# Nanobody recognition of a thioesterase domain-containing protein

The target, a thioesterase domain-containing protein: MDDYKEKILKVCNESSKNTLMQTLEIDYVDIGEDFLVGRMPVSPKVHQPDGVLHGGATVALAESVGSMASYIFMDAEKLFVRGIEISANHVKSVKEGYVYARASFLHKGRTTQLWEIKITDEEKNLISICKLTTVALPRK

The starting nanobody, numbered sequentially along its chain: EVQLVESGGGLVQPGRSLTLSCAASGFPVSTWVLGWYRQAPGKQRELVAAIYQAVTLYADSVKGRFTISRDNAKNSIYLQMNSLRPEDTALYYCAAYSLEKNRSYWGQGTQVTVSS

Predicted structure:
Amino acid sequence: MDDYKEKILKVCNESSKNTLMQTLEIDYVDIGEDFLVGRMPVSPKVHQPDGVLHGGATVALAESVGSMASYIFMDAEKLFVRGIEISANHVKSVKEGYVYARASFLHKGRTTQLWEIKITDEEKNLISICKLTTVALPRK
Amino acid sequence: EVQLVESGGGLVQPGRSLTLSCAASGFPVSTWVLGWYRQAPGKQRELVAAIYQAVTLYADSVKGRFTISRDNAKNSIYLQMNSLRPEDTALYYCAAYSLEKNRSYWGQGTQVTVSS
């Protein structure tokens, strides 16, 4: 019939216009029942001085995918969801190609959620492991 | 067993409003893609609106006029159709799709006729 996954991802990507996600060329590329995947190209504009992907750019990708996942998978009409902490351990350098961020729940509490965000290269080697803590409160 | 039962169709005049309902059973509406399709005589079935978690989708021809909504407690979805036009005349289907199973399920349809 229709590829609902493709249609859902198109809506997510349209929300990136005029944002940091557009500047970094972040695309959302896969979605399931409890996960979201985005990717970012690695080029000189996101390098650090040694010519490899800047760890901060990796964190920006992770936060973007985690925040979009929190919007999608928490009841955004009734809940105000905010990231309050993100951590990252960078374990491999990347110079080019794409990096992929896969966000999924480690813990889905009513008030507090913990997100795992694995960053991989095109060969699925681990580049960084990130965790994002979000807080969900009722909208006023 | 997955079941979808539409209701709320009928004959209405142009410019008026109508609300379609779809009662779902056999799965939770909160975790599947739910949507409305329509098929006019002699035309292909087309997506009208869909909802997945907080994400909503609309066909360009209905944006601003139609609103999809979900009630998890009643395990139901709705289509509010405002400013109806003759070209909205069609058989409207409720559909459900599991991203995990990659499989669609369909209701029997409810007729909407918009004419003077």

All structures and changes in binding described here are computed predictions, not laboratory measurements.

## CDR2 and CDR3 around target Lys5 and Ile8

The first design carries p.Tyr52Asn in CDR2, where the tyrosine rests against target Ile8 and Ile31 and hydrogen-bonds to the Gly32 backbone. Predicted affinity falls sharply, so the starting nanobody remains the reference. The variant cannot be placed reliably on the target. A small polar amide is probably a poor substitute for a ring against two isoleucines.

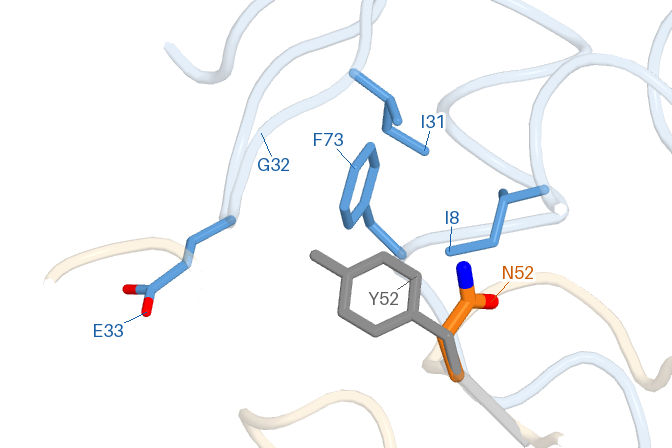
The p.Tyr52Asn variant laid onto the reference pose, with the old side chain gray, the new one orange, and target Ile8, Ile31 and Gly32 blue. Each close-up shows one of several predicted models, with close polar atoms joined by dashes; the description keeps to bonds found in a majority of the models.

In CDR3, p.Ser98Thr alters a serine that has no consistent contact with the target. Predicted affinity is essentially unchanged, and the swap is not kept. Threonine only grazes target Glu33, apparently too lightly to matter.

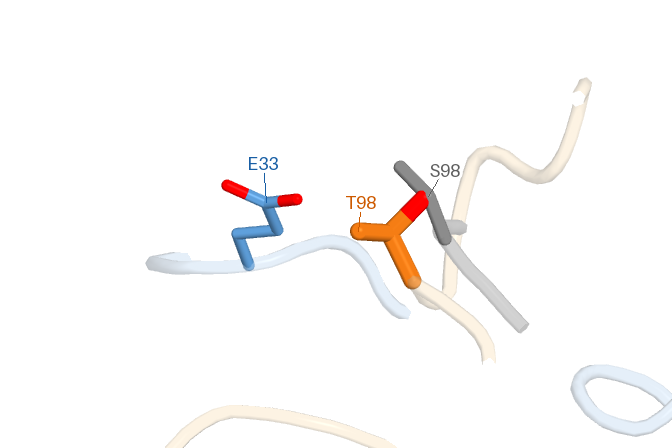
The p.Ser98Thr swap beside target Glu33.

Next door, p.Leu99His replaces a leucine that lies against target Lys5. This is expected to reduce affinity greatly, and no dependable binding geometry emerges. Lysine has a hydrocarbon stem beneath its charged tip, which may favor a nonpolar partner over histidine.

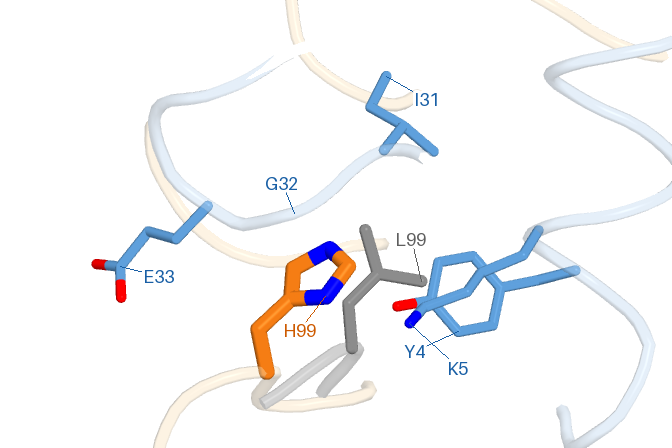
The p.Leu99His swap with target Tyr4, Lys5 and Gly32.

With p.Leu99Val, the same neighbor of target Lys5 becomes shorter. Predicted affinity again drops steeply, and leucine stays. The variant's placement is uncertain, but the result suggests that this position needs reach as well as nonpolar character.

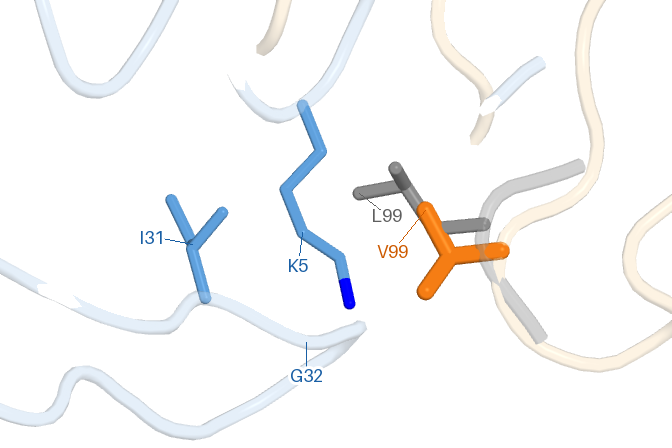
The p.Leu99Val swap with target Lys5, Ile31 and Gly32.

Back in CDR2, p.Val55Ile enlarges a residue that touches Ile8, Val11 and Ile72 on the target's helices. Predicted affinity rises, and this design becomes the reference. Isoleucine meets the same partners, so its extra carbon plausibly fills the hydrophobic space between them more fully.

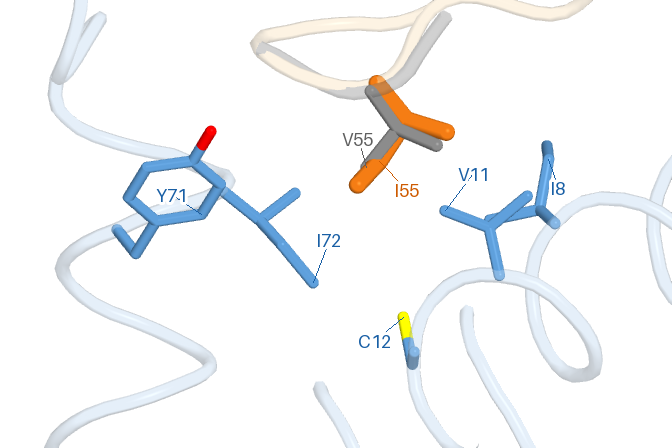
The p.Val55Ile swap among target Ile8, Val11 and Ile72.

On that background, p.Tyr52Ile exchanges the side chain that contacts target Ile8 and Ile31 and bonds to the Gly32 backbone. A large reduction in affinity is expected, and tyrosine is retained. No trustworthy arrangement of the complex results. Hydrophobicity alone seems insufficient here, and the length and flat face of a ring may be needed.

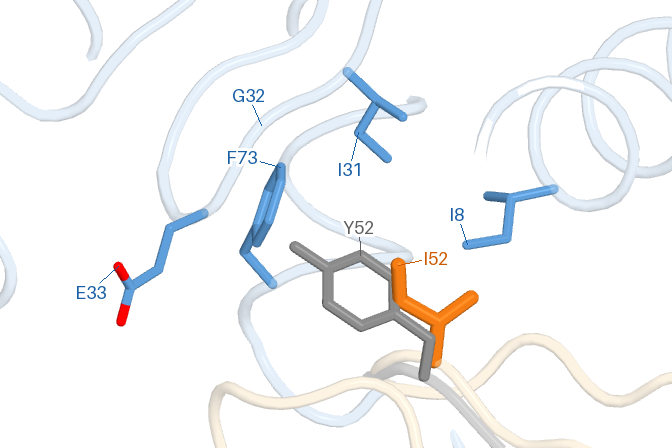
The p.Tyr52Ile variant laid onto the reference pose, with target Ile8, Ile31 and Phe73.

## Along the target's N-terminal helix

The swap p.Ala50Tyr changes a CDR2 alanine that touches target Tyr4. Predicted affinity falls, so alanine stays. The new ring contacts target Lys7 instead, while binder Leu47, Ile55 and Leu57 lose touch with target Tyr4, Ile8 and Lys7, respectively. Its bulk probably pushes the helix out of its seat.

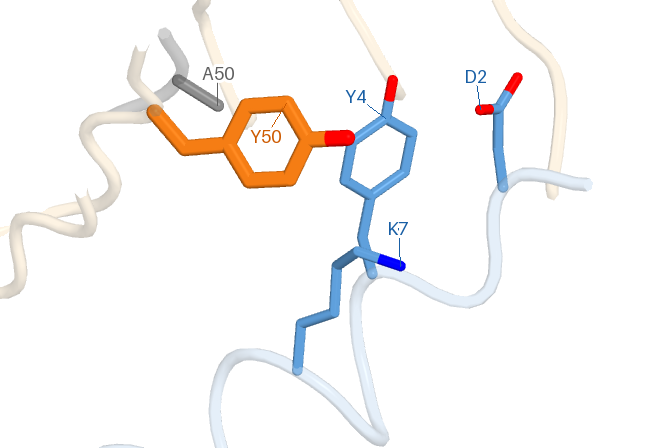
The p.Ala50Tyr swap with target Asp2, Tyr4 and Lys7.

In p.Ile55Asn, an amide takes the place of the isoleucine among target Ile8, Val11 and Ile72. The swap is expected to reduce affinity severely and is discarded. The binding mode becomes uncertain, perhaps because asparagine would have to shed water among side chains that offer no hydrogen bonds in return.

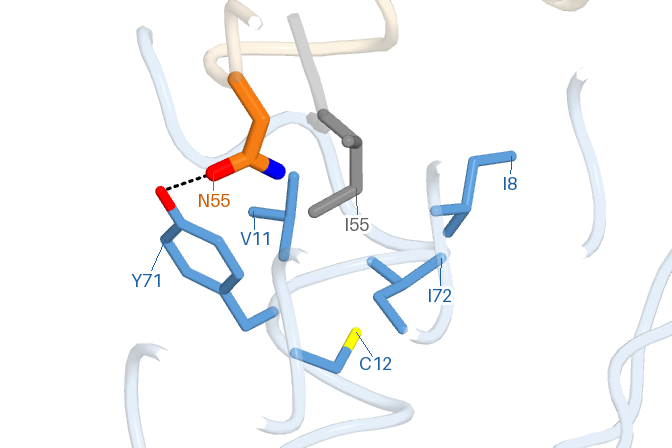
The p.Ile55Asn swap among target Ile8, Val11 and Ile72.

The design with p.Leu99Phe replaces a leucine that, in the current reference, only brushes target Lys5. It is expected to enhance affinity and becomes the reference, carrying both Ile55 and Phe99. The ring settles against target Lys5 and reaches Ile8, likely supplying a broad nonpolar surface that neither valine nor histidine can offer.

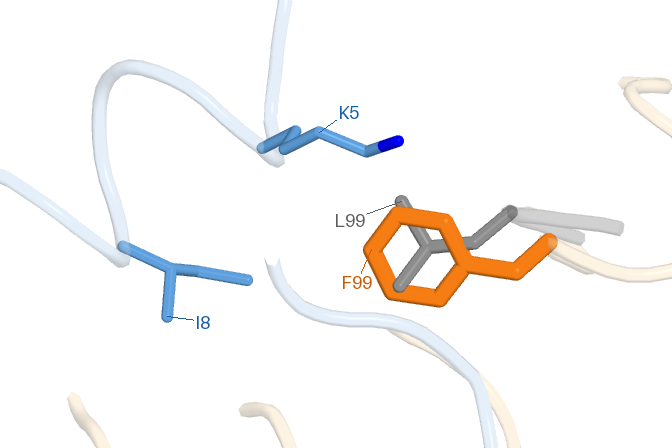
The p.Leu99Phe swap with target Lys5 and Ile8.

In CDR2, p.Leu57Phe makes the same exchange at a leucine touching target Lys7 and Ile8. Predicted affinity holds level, and the reference stands. Phe57 contacts target Lys7 and Val11. Binder Val33 gains target Ile8 and binder Ile55 gains target Cys12 and Tyr71, but binder Phe99 loses Ile8. The packing appears to be redistributed without net benefit.

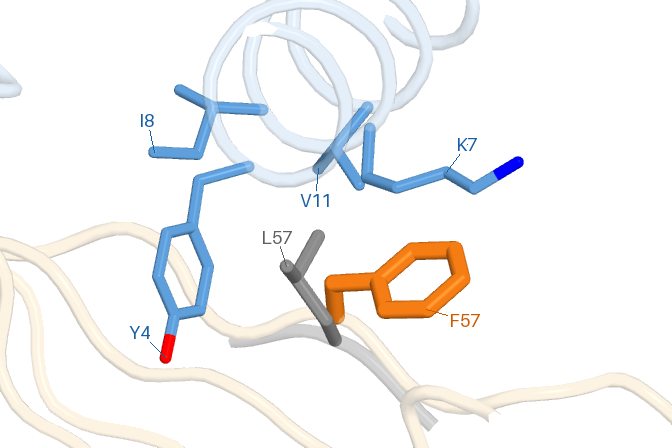
The p.Leu57Phe swap with target Lys7, Ile8 and Val11.

## Around target Tyr4, Lys7 and Glu33

The CDR3 swap p.Tyr97Asp replaces a ring that leans on target Tyr4. Predicted affinity falls a long way, and the design is set aside. Aspartate touches target Met1 and Tyr4, while binder Phe99 parts from target Ile8. A short, charged group probably cannot reproduce the packing between two aromatic rings.

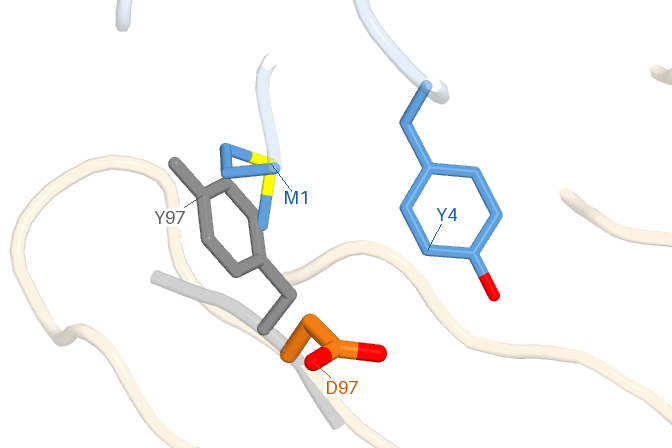
The p.Tyr97Asp swap with target Met1 and Tyr4.

With p.Leu57Met, the leucine beside target Lys7 and Ile8 gives way to an unbranched chain. Little change in affinity is expected, and leucine remains. Methionine keeps the same partners, suggesting that this site accepts nonpolar side chains of various shapes.

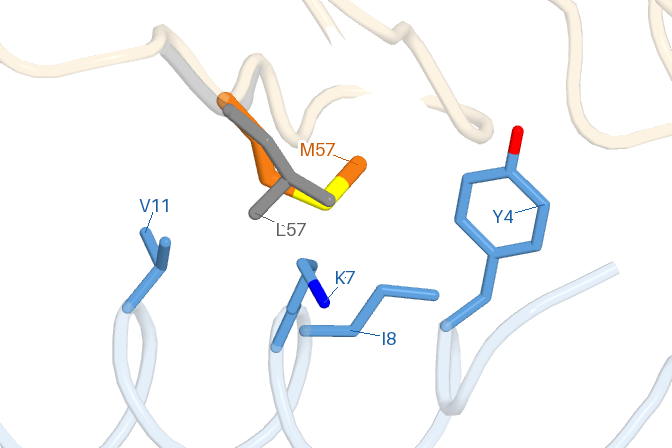
The p.Leu57Met swap with target Lys7 and Ile8.

Methionine is also tried in p.Tyr97Met, in place of the ring against target Tyr4. Predicted affinity falls, though less than with aspartate, and the reference is unchanged. The Tyr4 contact persists, so the contacts alone do not explain the loss. A flexible chain may simply fit less well than a rigid ring.

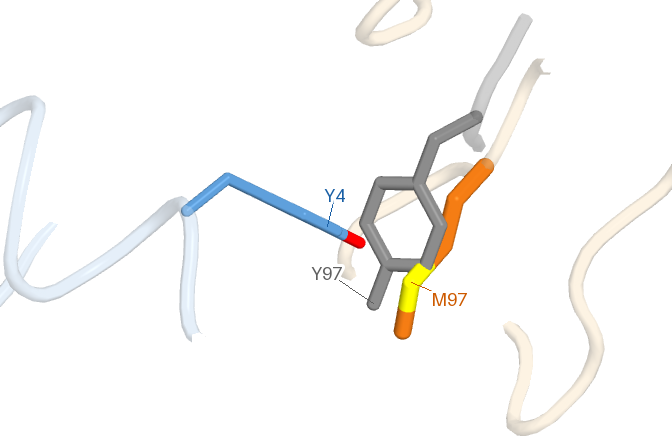
The p.Tyr97Met swap beside target Tyr4.

In CDR1, p.Thr31Leu changes a threonine in glancing contact with target Glu33. Predicted affinity stays about the same, and threonine is kept. Leucine's contact is just as marginal, as might be expected at the rim of an interface.

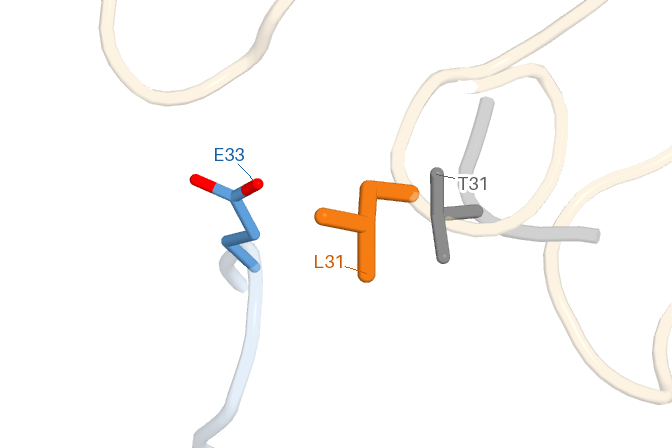
The p.Thr31Leu swap beside target Glu33.

The swap p.Tyr97Glu returns to the aromatic partner of target Tyr4. It is expected to reduce affinity and is not carried forward. Glutamate meets target Met1 and Tyr4, and binder Tyr37 gains Met1, but the new carboxylate lies near target Asp2. Repulsion may contribute, although ring loss is what all three replacements share.

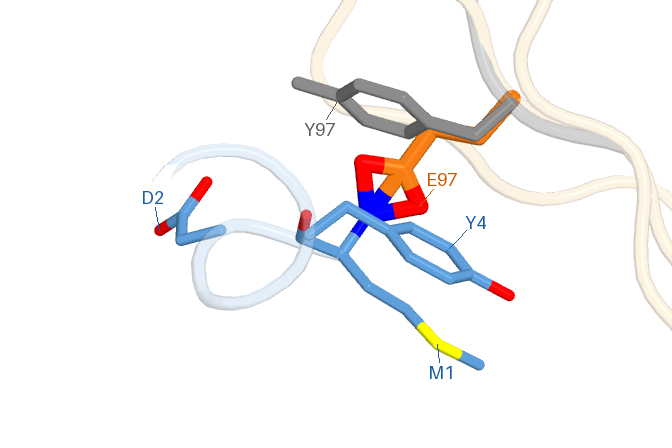
The p.Tyr97Glu swap with target Met1, Asp2 and Tyr4.

## Around target Ile31 and the Tyr71–Phe73 surface

The swap p.Tyr52Phe removes the hydroxyl from a tyrosine that now touches target Ile8 and Phe73 and hydrogen-bonds to the Gly32 backbone. Predicted affinity rises, making this design the reference. Phenylalanine gives up the hydrogen bond, keeps Ile8 and Phe73, and adds Ile31. Together with the asparagine and isoleucine results, this suggests that the ring matters most and that the hydroxyl does not repay the cost of leaving water.

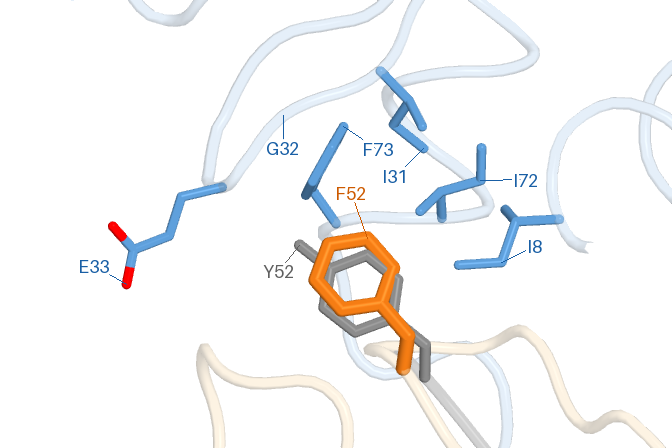
The p.Tyr52Phe swap with target Ile8, Ile31, Gly32 and Phe73.

Nearby, p.Ala54Leu enlarges an alanine that sits against target Tyr71 and Ile72 and shares a backbone-to-backbone hydrogen bond with Ile72. A reduction in affinity is expected, so alanine stays. Leucine touches target Tyr71, Ala76 and Glu77 but loses Ile72 and the bond. Binder Phe99 gains target Glu33, while binder Trp106 loses target Met1. The larger side chain probably prevents the backbones from approaching closely.

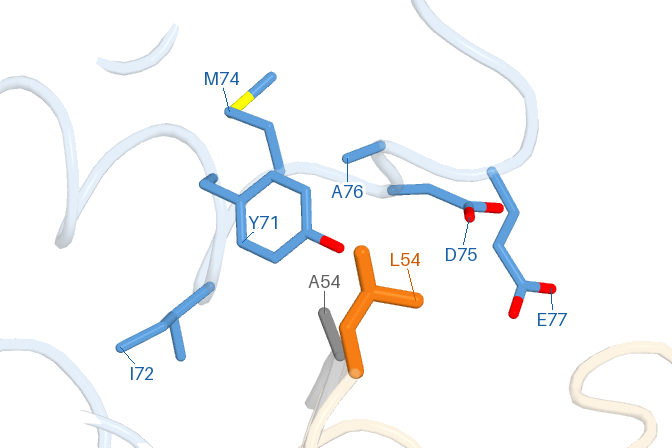
The p.Ala54Leu swap with target Tyr71, Ile72, Ala76 and Glu77.

The swap p.Phe99Leu restores leucine where the ring now contacts target Lys5, Ile8 and Gly32. Predicted affinity falls, and phenylalanine is retained. Leucine keeps Lys5 and Gly32, but both it and binder Leu57 lose target Ile8, supporting the idea that the ring's reach is useful.

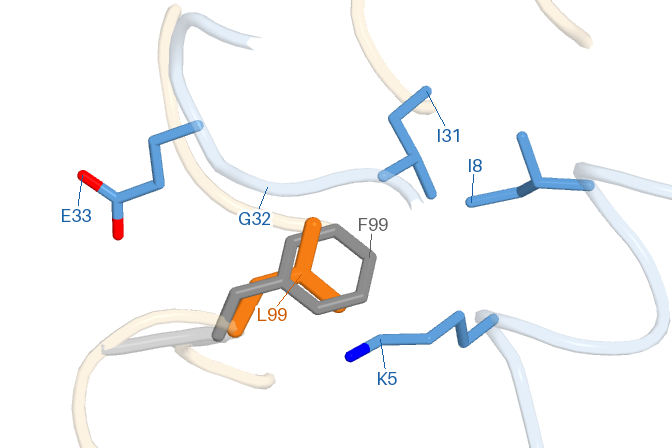
The p.Phe99Leu swap with target Lys5, Ile8 and Gly32.

## The interface as a whole

The best design overall combines p.Tyr52Phe, p.Val55Ile and p.Leu99Phe. Its predicted affinity is far above that of the starting nanobody, and its interface is modelled with confidence.

Its sequence: EVQLVESGGGLVQPGRSLTLSCAASGFPVSTWVLGWYRQAPGKQRELVAAIFQAITLYADSVKGRFTISRDNAKNSIYLQMNSLRPEDTALYYCAAYSFEKNRSYWGQGTQVTVSS

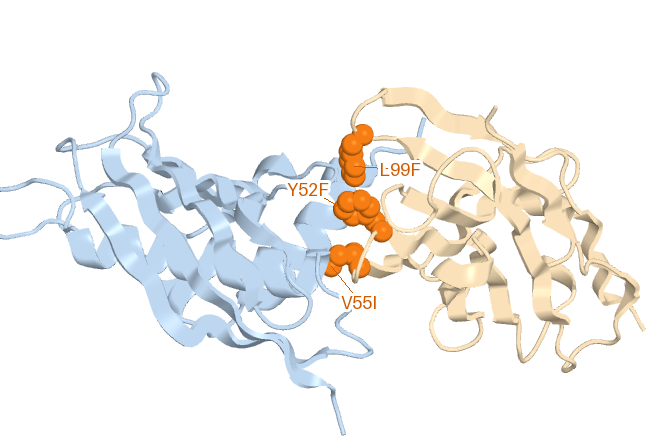
The whole final complex, with the target pale blue, the binder pale orange and side chains that differ from the start as orange spheres.

The predictions favor a binder that surrounds target Ile8 with nonpolar side chains: phenylalanine at 52 and 99, and isoleucine at 55. They also favor tyrosine at 97 against target Tyr4. Binder Val33, Tyr37 and Leu47 touch that same residue, and Tyr37 hydrogen-bonds to target Asp2 and Tyr4, but these positions are untested.

Alanine is preferred over the larger residues tried at 50 and 54, where close approach seems important. Position 57 tolerates leucine, methionine or phenylalanine, and the swaps at 31 and 98 make little difference. The changes to avoid, as modelled, are polar or smaller side chains at 52, 55 and 99, added bulk at 50 and 54, and replacement of the ring at 97, above all by aspartate.